Q: The target is a single-stranded DNA-binding protein from Sphingobacteriaceae: MYSNTGLNKVILVGYITREPRLHTYKDNSQQLVFTITTNEIIRSNNGEIEHTENHHIKIDTNHSALKHITLKKGDMVYVQGKLQTTAHIDEQHIKRYKTEVVANAIEFFKSSLPESLVQDIPQ

The starting nanobody, numbered sequentially along its chain, is: QVQLVESGGGLVQAGGSLRLSCAASGRTDGIIAMGWFRQAPGKEREFVAVVIVINGRTDYAHSVKGRFTISRDNAKNTVYLQMNSLKPEDTAVYYCAVLQFLGDPGAKKYWGQGTQVTVSS

Folding the sequences together gives this model.
């Protein structure tokens, strides 16, 4: 009677710490891949410590979120997407897991590229 | 949907201080980051400072680190830029910016109208 539903949403704000690169699949589809690094304070028995987390992001190169933008190392960006974990069997017959964020929205807060005056003019 | 109003700009002698304010109004839910940019005559707009709303972490452009401090009043949706040891090179129009998430298609960046800061030698 009732369908099962879930929510899979990731929101990240952080810095691109590795230059974005293209990954091409066997069917010639391409994804842009990059890393966002976030920093946070974690409380422990010894007080507060800084934790750095690296998030692996991928997005199809034809996705509308990439329209008219160029991502570079050092940019501070917002990324919205979902978690995706895939598995494969490696050369040593061990099952390996990789967790990535599949992005569907990207927005800059800090960019190393010149900003468009029309797009940036407040209304 | 958010509206941003900067204030606190003006004329100040080198070495002096100013405090800029940016009040967010209208649709103010979903603000993720607040910050300041500036644009000097004939130059591109450049990043100055940011605060991440949920955890309070800040970052600064190298040229202002140690002289400028960004802070936020959680209750009033207001961000401040305390500018100390001002130099003529800090002369610019200062813009408030926020990154706001209100749902699909995701977050967007919104700008204020700007406030002029002029630092005389």
């Amino acid at each position: 009677m009732y369908s099962n539903t879930g929510l899979n949403k990731v929101i990240l704000v952080g810095y691109i710490t590795r230059e974005p690169r293209l990954h091409t699949y066997k069917d010639n589809s391409q994804q842009l891949v990059f890393t966002i690094t976030t920093n946070e304070i974690i409380r422990s028995n010894n007080g507060e410590i800084e934790h750095t987390e690296n998030h692996h992001i991928k997005i199809d190169t034809n996705h509308s979120a990439l329209k008219h933008i160029t991502l570079k190392k050092g940019d501070m960006v917002y990324v919205q997407g979902k978690l995706q974990t895939t598995a494969h069997i490696d050369e040593q017959h061990i099952k390996r897991y990789k967790t990535e964020v599949v992005a569907n929205a990207i927005e800059f807060f800090k960019s190393s590229l010149p900003e468009s005056l029309v797009q940036d003019i407040p209304q | 949907q958010v509206q941003l109003v900067e204030s606190g700009g003006g004329l100040v002698q080198a070495g002096g201080s100013l405090r800029l304010s940016c009040a967010a109004s209208g649709r103010t839910d979903g603000i993720i980051a607040m910050g300041w940019f500036r644009q000097a005559p004939g130059k591109e707009r450049e990043f100055v400072a940011v605060v991440i709303v949920i955890n309070g972490r800040t970052d600064y452009a190298h040229s202002v680190k140690g002289r400028f401090t960004i802070s936020r009043d959680n209750a009033k949706n207001t961000v401040y830029l305390q500018m100390n040891s001002l130099k003529p090179e800090d002369t610019a129009v200062y813009y408030c910016a926020v990154l706001q998430f209100l749902g699909d298609p995701g977050a967007k960046k919104y700008w204020g109208q700007g406030t002029q800061v002029t630092v005389s030698s």

A: All structures and binding outcomes here are computed predictions, not laboratory measurements.

Q: What does Gly106→Lys do in the binder's CDR3?

A: It is expected to hurt. Glycine only grazes the target's Tyr78 and Gln80, and with lysine the binder cannot be placed reliably. There may be little room here for a long side chain. The starting sequence remains the working design.

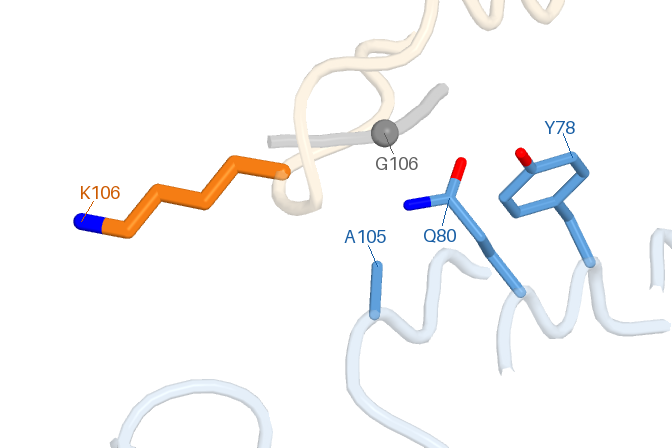
Gly106→Lys is overlaid on the earlier pose, with the old residue gray, the new one orange, and target Tyr78, Gln80 and Ala105 blue. Dashes in these pictures mark polar contacts in a single prediction; the text goes by what most predictions agree on, which may be fewer bonds.

Q: How about Asn55→Trp in CDR2 together with Val98→Ala in CDR3?

A: This mutant is a far poorer predicted binder. Asn55 lightly touches target Asn39, as Val98 does target Phe109. The mutant has no dependable pose, so neither the added bulk nor the trimmed side chain can be singled out. Both changes are dropped.

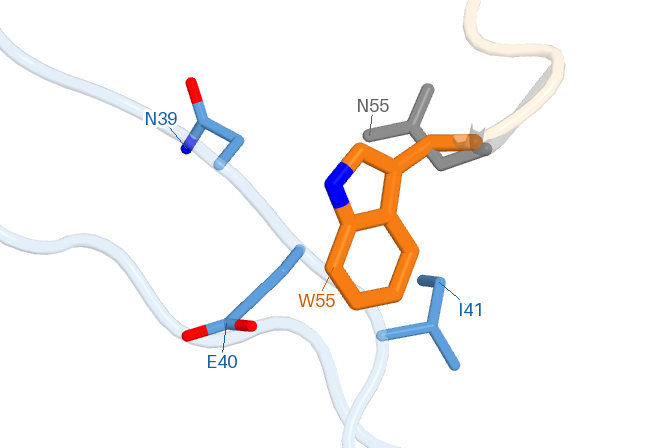
Asn55→Trp is laid onto the earlier pose beside target Asn39, Glu40 and Ile41.

Q: And Leu99→Glu in CDR3?

A: That is expected to hurt badly. Leucine rests against the target's Tyr78, Glu107 and Phe109. No trustworthy pose emerges with glutamate, but a negative charge plausibly fits poorly among aromatic rings and next to another acid. Leu99 stays.

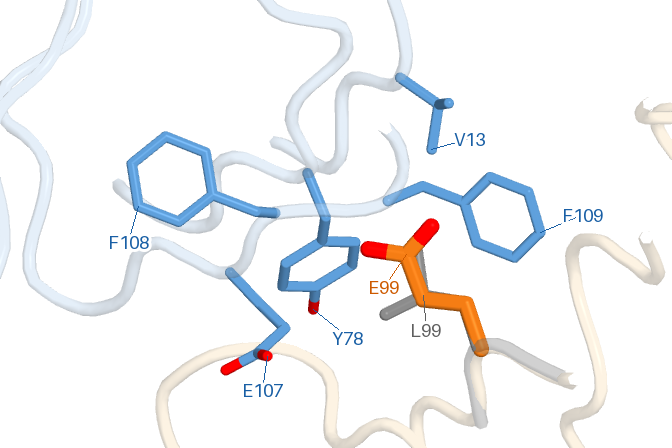
Leu99→Glu is superimposed on the earlier pose near target Tyr78, Glu107 and Phe109.

Q: What comes of pairing Ala33→Gly in CDR1 with Asp104→Phe in CDR3?

A: The pair makes a poorer predicted binder and is set aside. Ala33 sits against target Phe109, while Asp104 forms a salt bridge with target Lys9 and a hydrogen bond to target Gln80. The mutant's placement is uncertain, and the loss of the methyl group, the charge or both could be responsible.

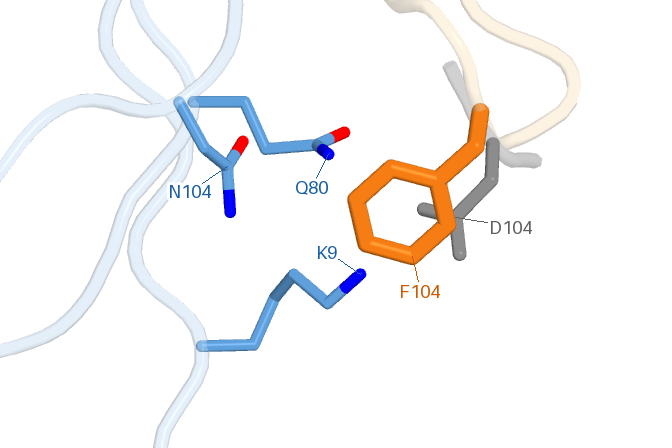
Asp104→Phe appears on the earlier pose with target Lys9, Gln80 and Asn104.

Q: What about Phe101→Tyr in CDR3?

A: This change is expected to help. Phenylalanine contacts target Ile11. Tyrosine keeps that contact, also meets target Tyr78, and hydrogen-bonds to target Lys9. Its hydroxyl seems to supply a polar partner while the ring still covers the nonpolar surface. Tyr101 enters the working design.

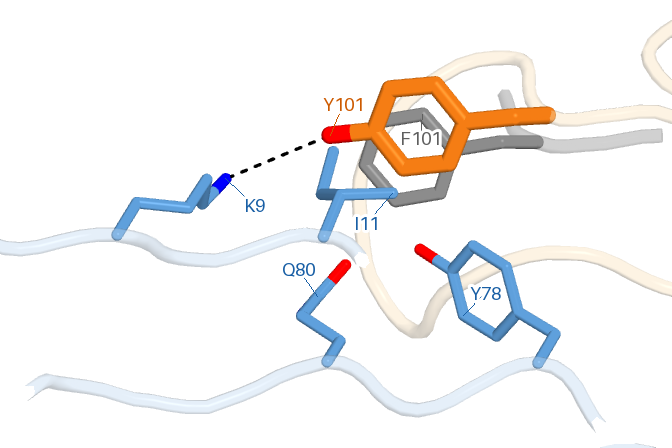
Phe101→Tyr is shown with target Lys9, Ile11, Tyr78 and Gln80.

Q: How do Gly35→Ser in CDR1 and Val98→Pro in CDR3 fare together?

A: They are expected to hurt greatly, and neither is kept. Both original residues only brush target Phe109, and the mutant cannot be positioned with confidence. Proline might distort the base of CDR3, or serine might crowd its neighbours, but their effects cannot be separated.

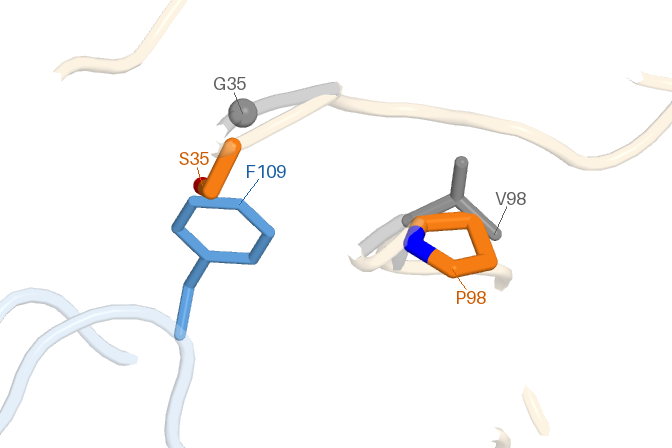
Gly35→Ser and Val98→Pro are overlaid on the earlier pose by target Phe109.

Q: What happens with Tyr101→Trp?

A: The result is a much poorer predicted binder. Tyrosine bonds to target Lys9 and lies against target Ile11 and Tyr78, whereas tryptophan yields no reliable pose. It lacks the hydroxyl and may be too large for a site that takes a single ring. Tyr101 is retained.

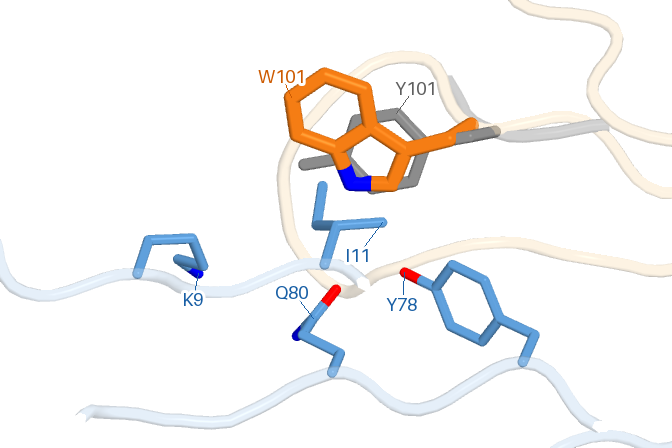
Tyr101→Trp is drawn with target Lys9, Ile11, Tyr78 and Gln80.

Q: And Ile32→Leu in CDR1?

A: That gives a better predicted binder. Both side chains touch the target's Val13 and Tyr78, so the contacts do not explain the gain. Leucine branches farther from the backbone and may settle more comfortably on this patch. The working design now carries Leu32 and Tyr101.

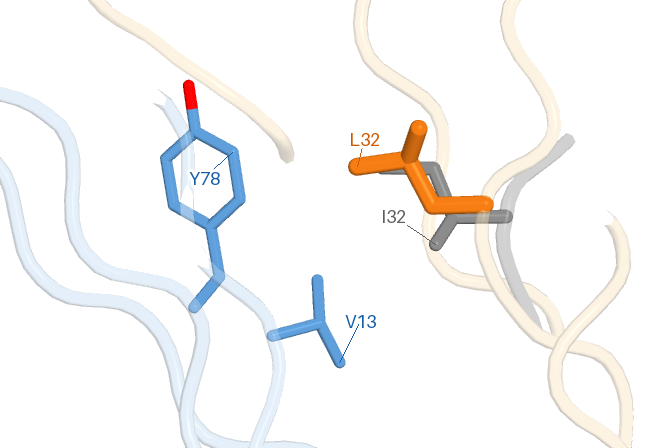
Ile32→Leu is shown beside target Val13 and Tyr78.

Q: What does Asp104→Tyr do in CDR3?

A: It is expected to hurt severely. The salt bridge to target Lys9 disappears, tyrosine finds no lasting partner, and the binder shifts. Its Phe37, Phe47 and Arg57 pick up contacts with target Lys110, Phe109 and Tyr15, respectively. However, the hydrogen bonds from binder Asp59 to target Tyr15 and from binder Tyr101 to target Lys9 break, and binder Leu99 leaves target Glu107. The aspartate probably helps hold the pose, and it stays.

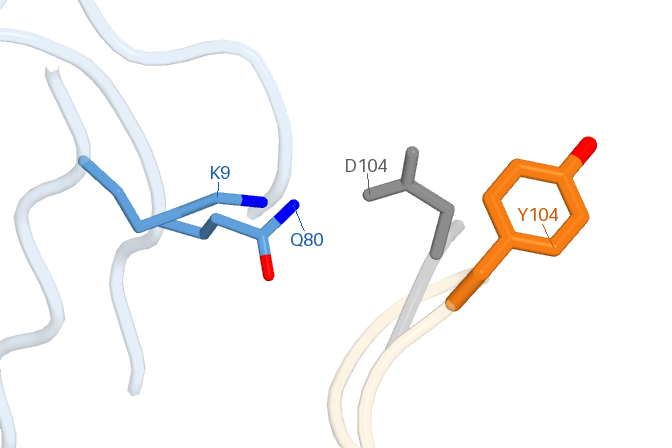
Asp104→Tyr appears with target Lys9 and Gln80.

Q: How about Ala107→Glu, also in CDR3?

A: This mutant is a far poorer predicted binder. Alanine lies against target Tyr78, while glutamate loses that contact and comes near the target's own Glu107, where the like charges presumably repel. Binder Lys108 now reaches both of those target residues, and binder Leu99 loses target Glu107. The working design keeps alanine.

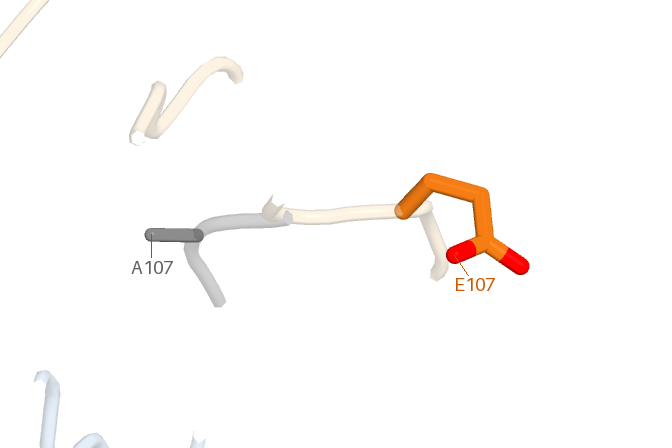
Ala107→Glu is shown with the old binder laid onto the new pose and no target residue near enough to draw.

Q: What is the effect of Leu32→Trp?

A: It is expected to hurt a great deal. Leucine touches target Val13 and Tyr78; tryptophan keeps Val13 but trades Tyr78 for target Ile11. The hydrogen bond from binder Lys109 also moves from the backbone of target Phe109 to that of Phe108. The bulky ring probably cannot sit where leucine does, and it is not adopted.

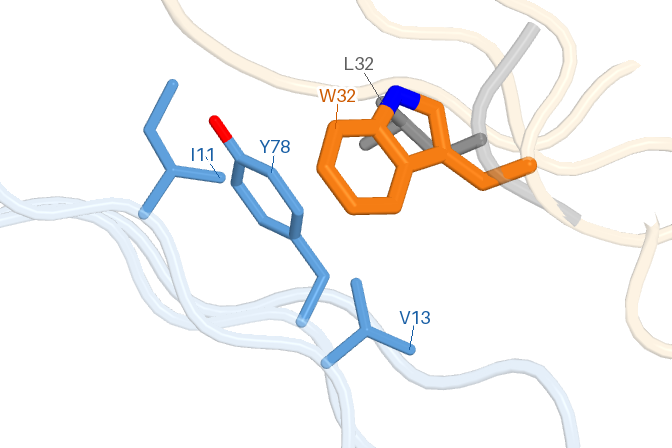
Leu32→Trp is drawn beside target Ile11, Val13 and Tyr78.

Q: And Val50→Asn in CDR2?

A: A much poorer predicted binder results. Valine contacts the target's Met76 and Phe109, but asparagine holds only Phe109. Among other rearrangements, binder Arg57 gains contact with target Tyr15 and loses its salt bridge to target Glu50. A polar amide likely suits this greasy surface poorly, since burying it costs hydrogen bonds to water. Val50 remains.

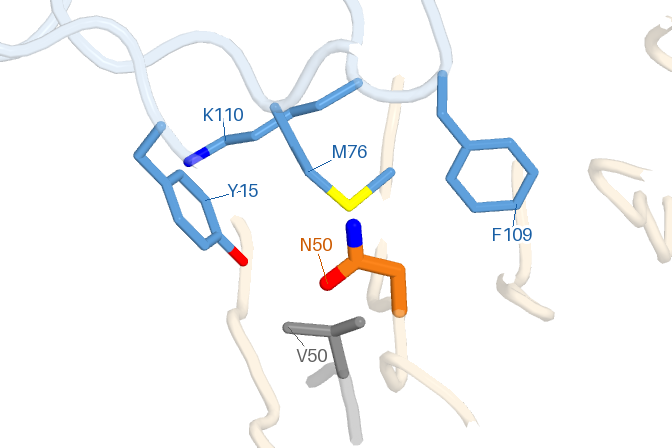
Val50→Asn is shown among target Tyr15, Met76, Phe109 and Lys110.

Q: What about Ala33→Val in CDR1 with Ile54→Glu in CDR2?

A: Together they are expected to help. Valine keeps alanine's contact with target Phe109 and extends to target Val13, while position 54 has no consistent target partner before or after. The gain comes even though binder Asp59 loses its salt bridge to target Lys110 and binder Leu99 parts from target Tyr78. Fuller nonpolar packing by valine is a plausible reason, but neither change is tested alone. Both join the working design.

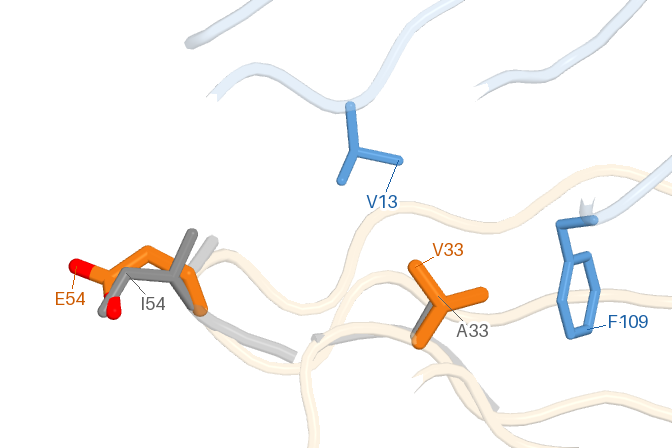
Ala33→Val and Ile54→Glu appear with target Val13 and Phe109.

Q: How does Leu32→Phe compare with that design?

A: It is a poorer predicted binder. Leucine now touches only target Tyr78, and phenylalanine reaches target Val13 as well, so lost contact is not the explanation. As with tryptophan, a rigid aromatic ring may be an awkward shape here. Leu32 is kept.

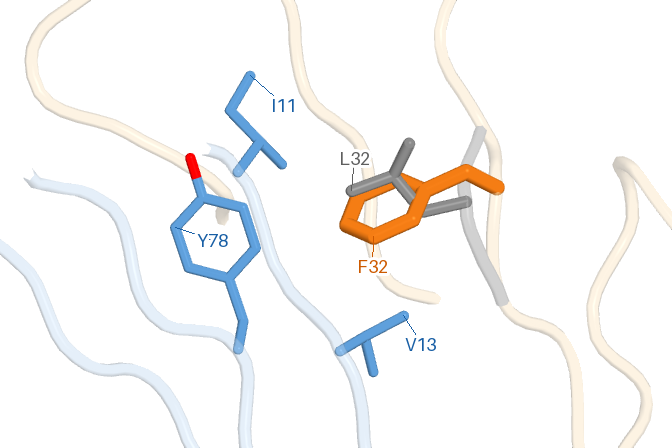
Leu32→Phe is drawn with target Ile11, Val13 and Tyr78.

Q: What does Gly106→Phe do in CDR3?

A: This change is expected to hurt. Where glycine skims target Tyr78 and Gln80, phenylalanine leans on target Ala105, and binder Leu99 regains target Tyr78. Those contacts do not account for the decline. Since lysine also fares poorly, the loop may depend on glycine's small size or backbone freedom. Gly106 stays.

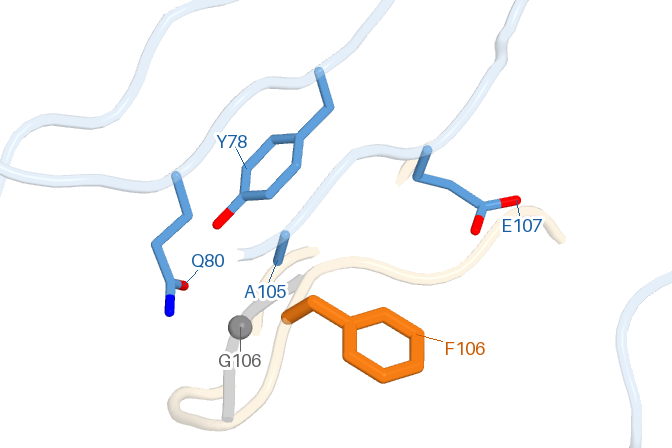
Gly106→Phe is shown near target Tyr78, Gln80, Ala105 and Glu107.

Q: Which design comes out best overall?

A: The one carrying Ile32→Leu, Ala33→Val, Ile54→Glu and Phe101→Tyr. It is a far better predicted binder than the start, and its interface is modelled with confidence.

Its sequence is: QVQLVESGGGLVQAGGSLRLSCAASGRTDGILVMGWFRQAPGKEREFVAVVIVENGRTDYAHSVKGRFTISRDNAKNTVYLQMNSLKPEDTAVYYCAVLQYLGDPGAKKYWGQGTQVTVSS

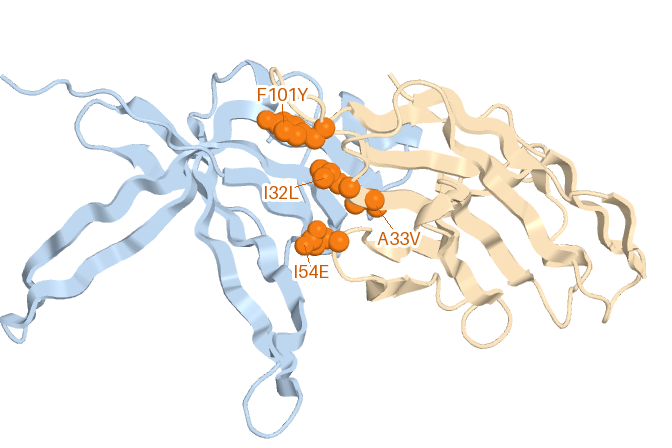
The whole final complex shows the target in pale blue and the binder in pale orange, with side chains that differ from the start as orange spheres.

Q: So what does this target want from a binder?

A: The predictions favor closely fitting nonpolar side chains over the target's strand residues Val13, Met76, Tyr78 and Phe109. The binder's Val33, Phe37, Val50, Ala97 and Leu99 gather around target Phe109, whose backbone takes a hydrogen bond from binder Lys109. Binder Val50 and Ile52 cover target Met76, while binder Leu32, Tyr101 and Ala107 meet target Tyr78. Among the residues tried, leucine suits position 32 best and tyrosine suits 101.

Around that patch, they favor matched polar partners, especially binder Tyr101 and Asp104 for target Lys9. Binder Arg57 also pairs with target Glu50, Asp59 with target Tyr15, and Glu44 with target Ser116, though no mutant tests these directly.

They disfavor aromatic rings at binder position 32, tryptophan at 101, a polar amide at 50, a negative charge at 99 or 107, losing the acid at 104, and large side chains in place of Gly106. Modest adjustments of shape at the contacting positions are expected to serve better than much greater bulk.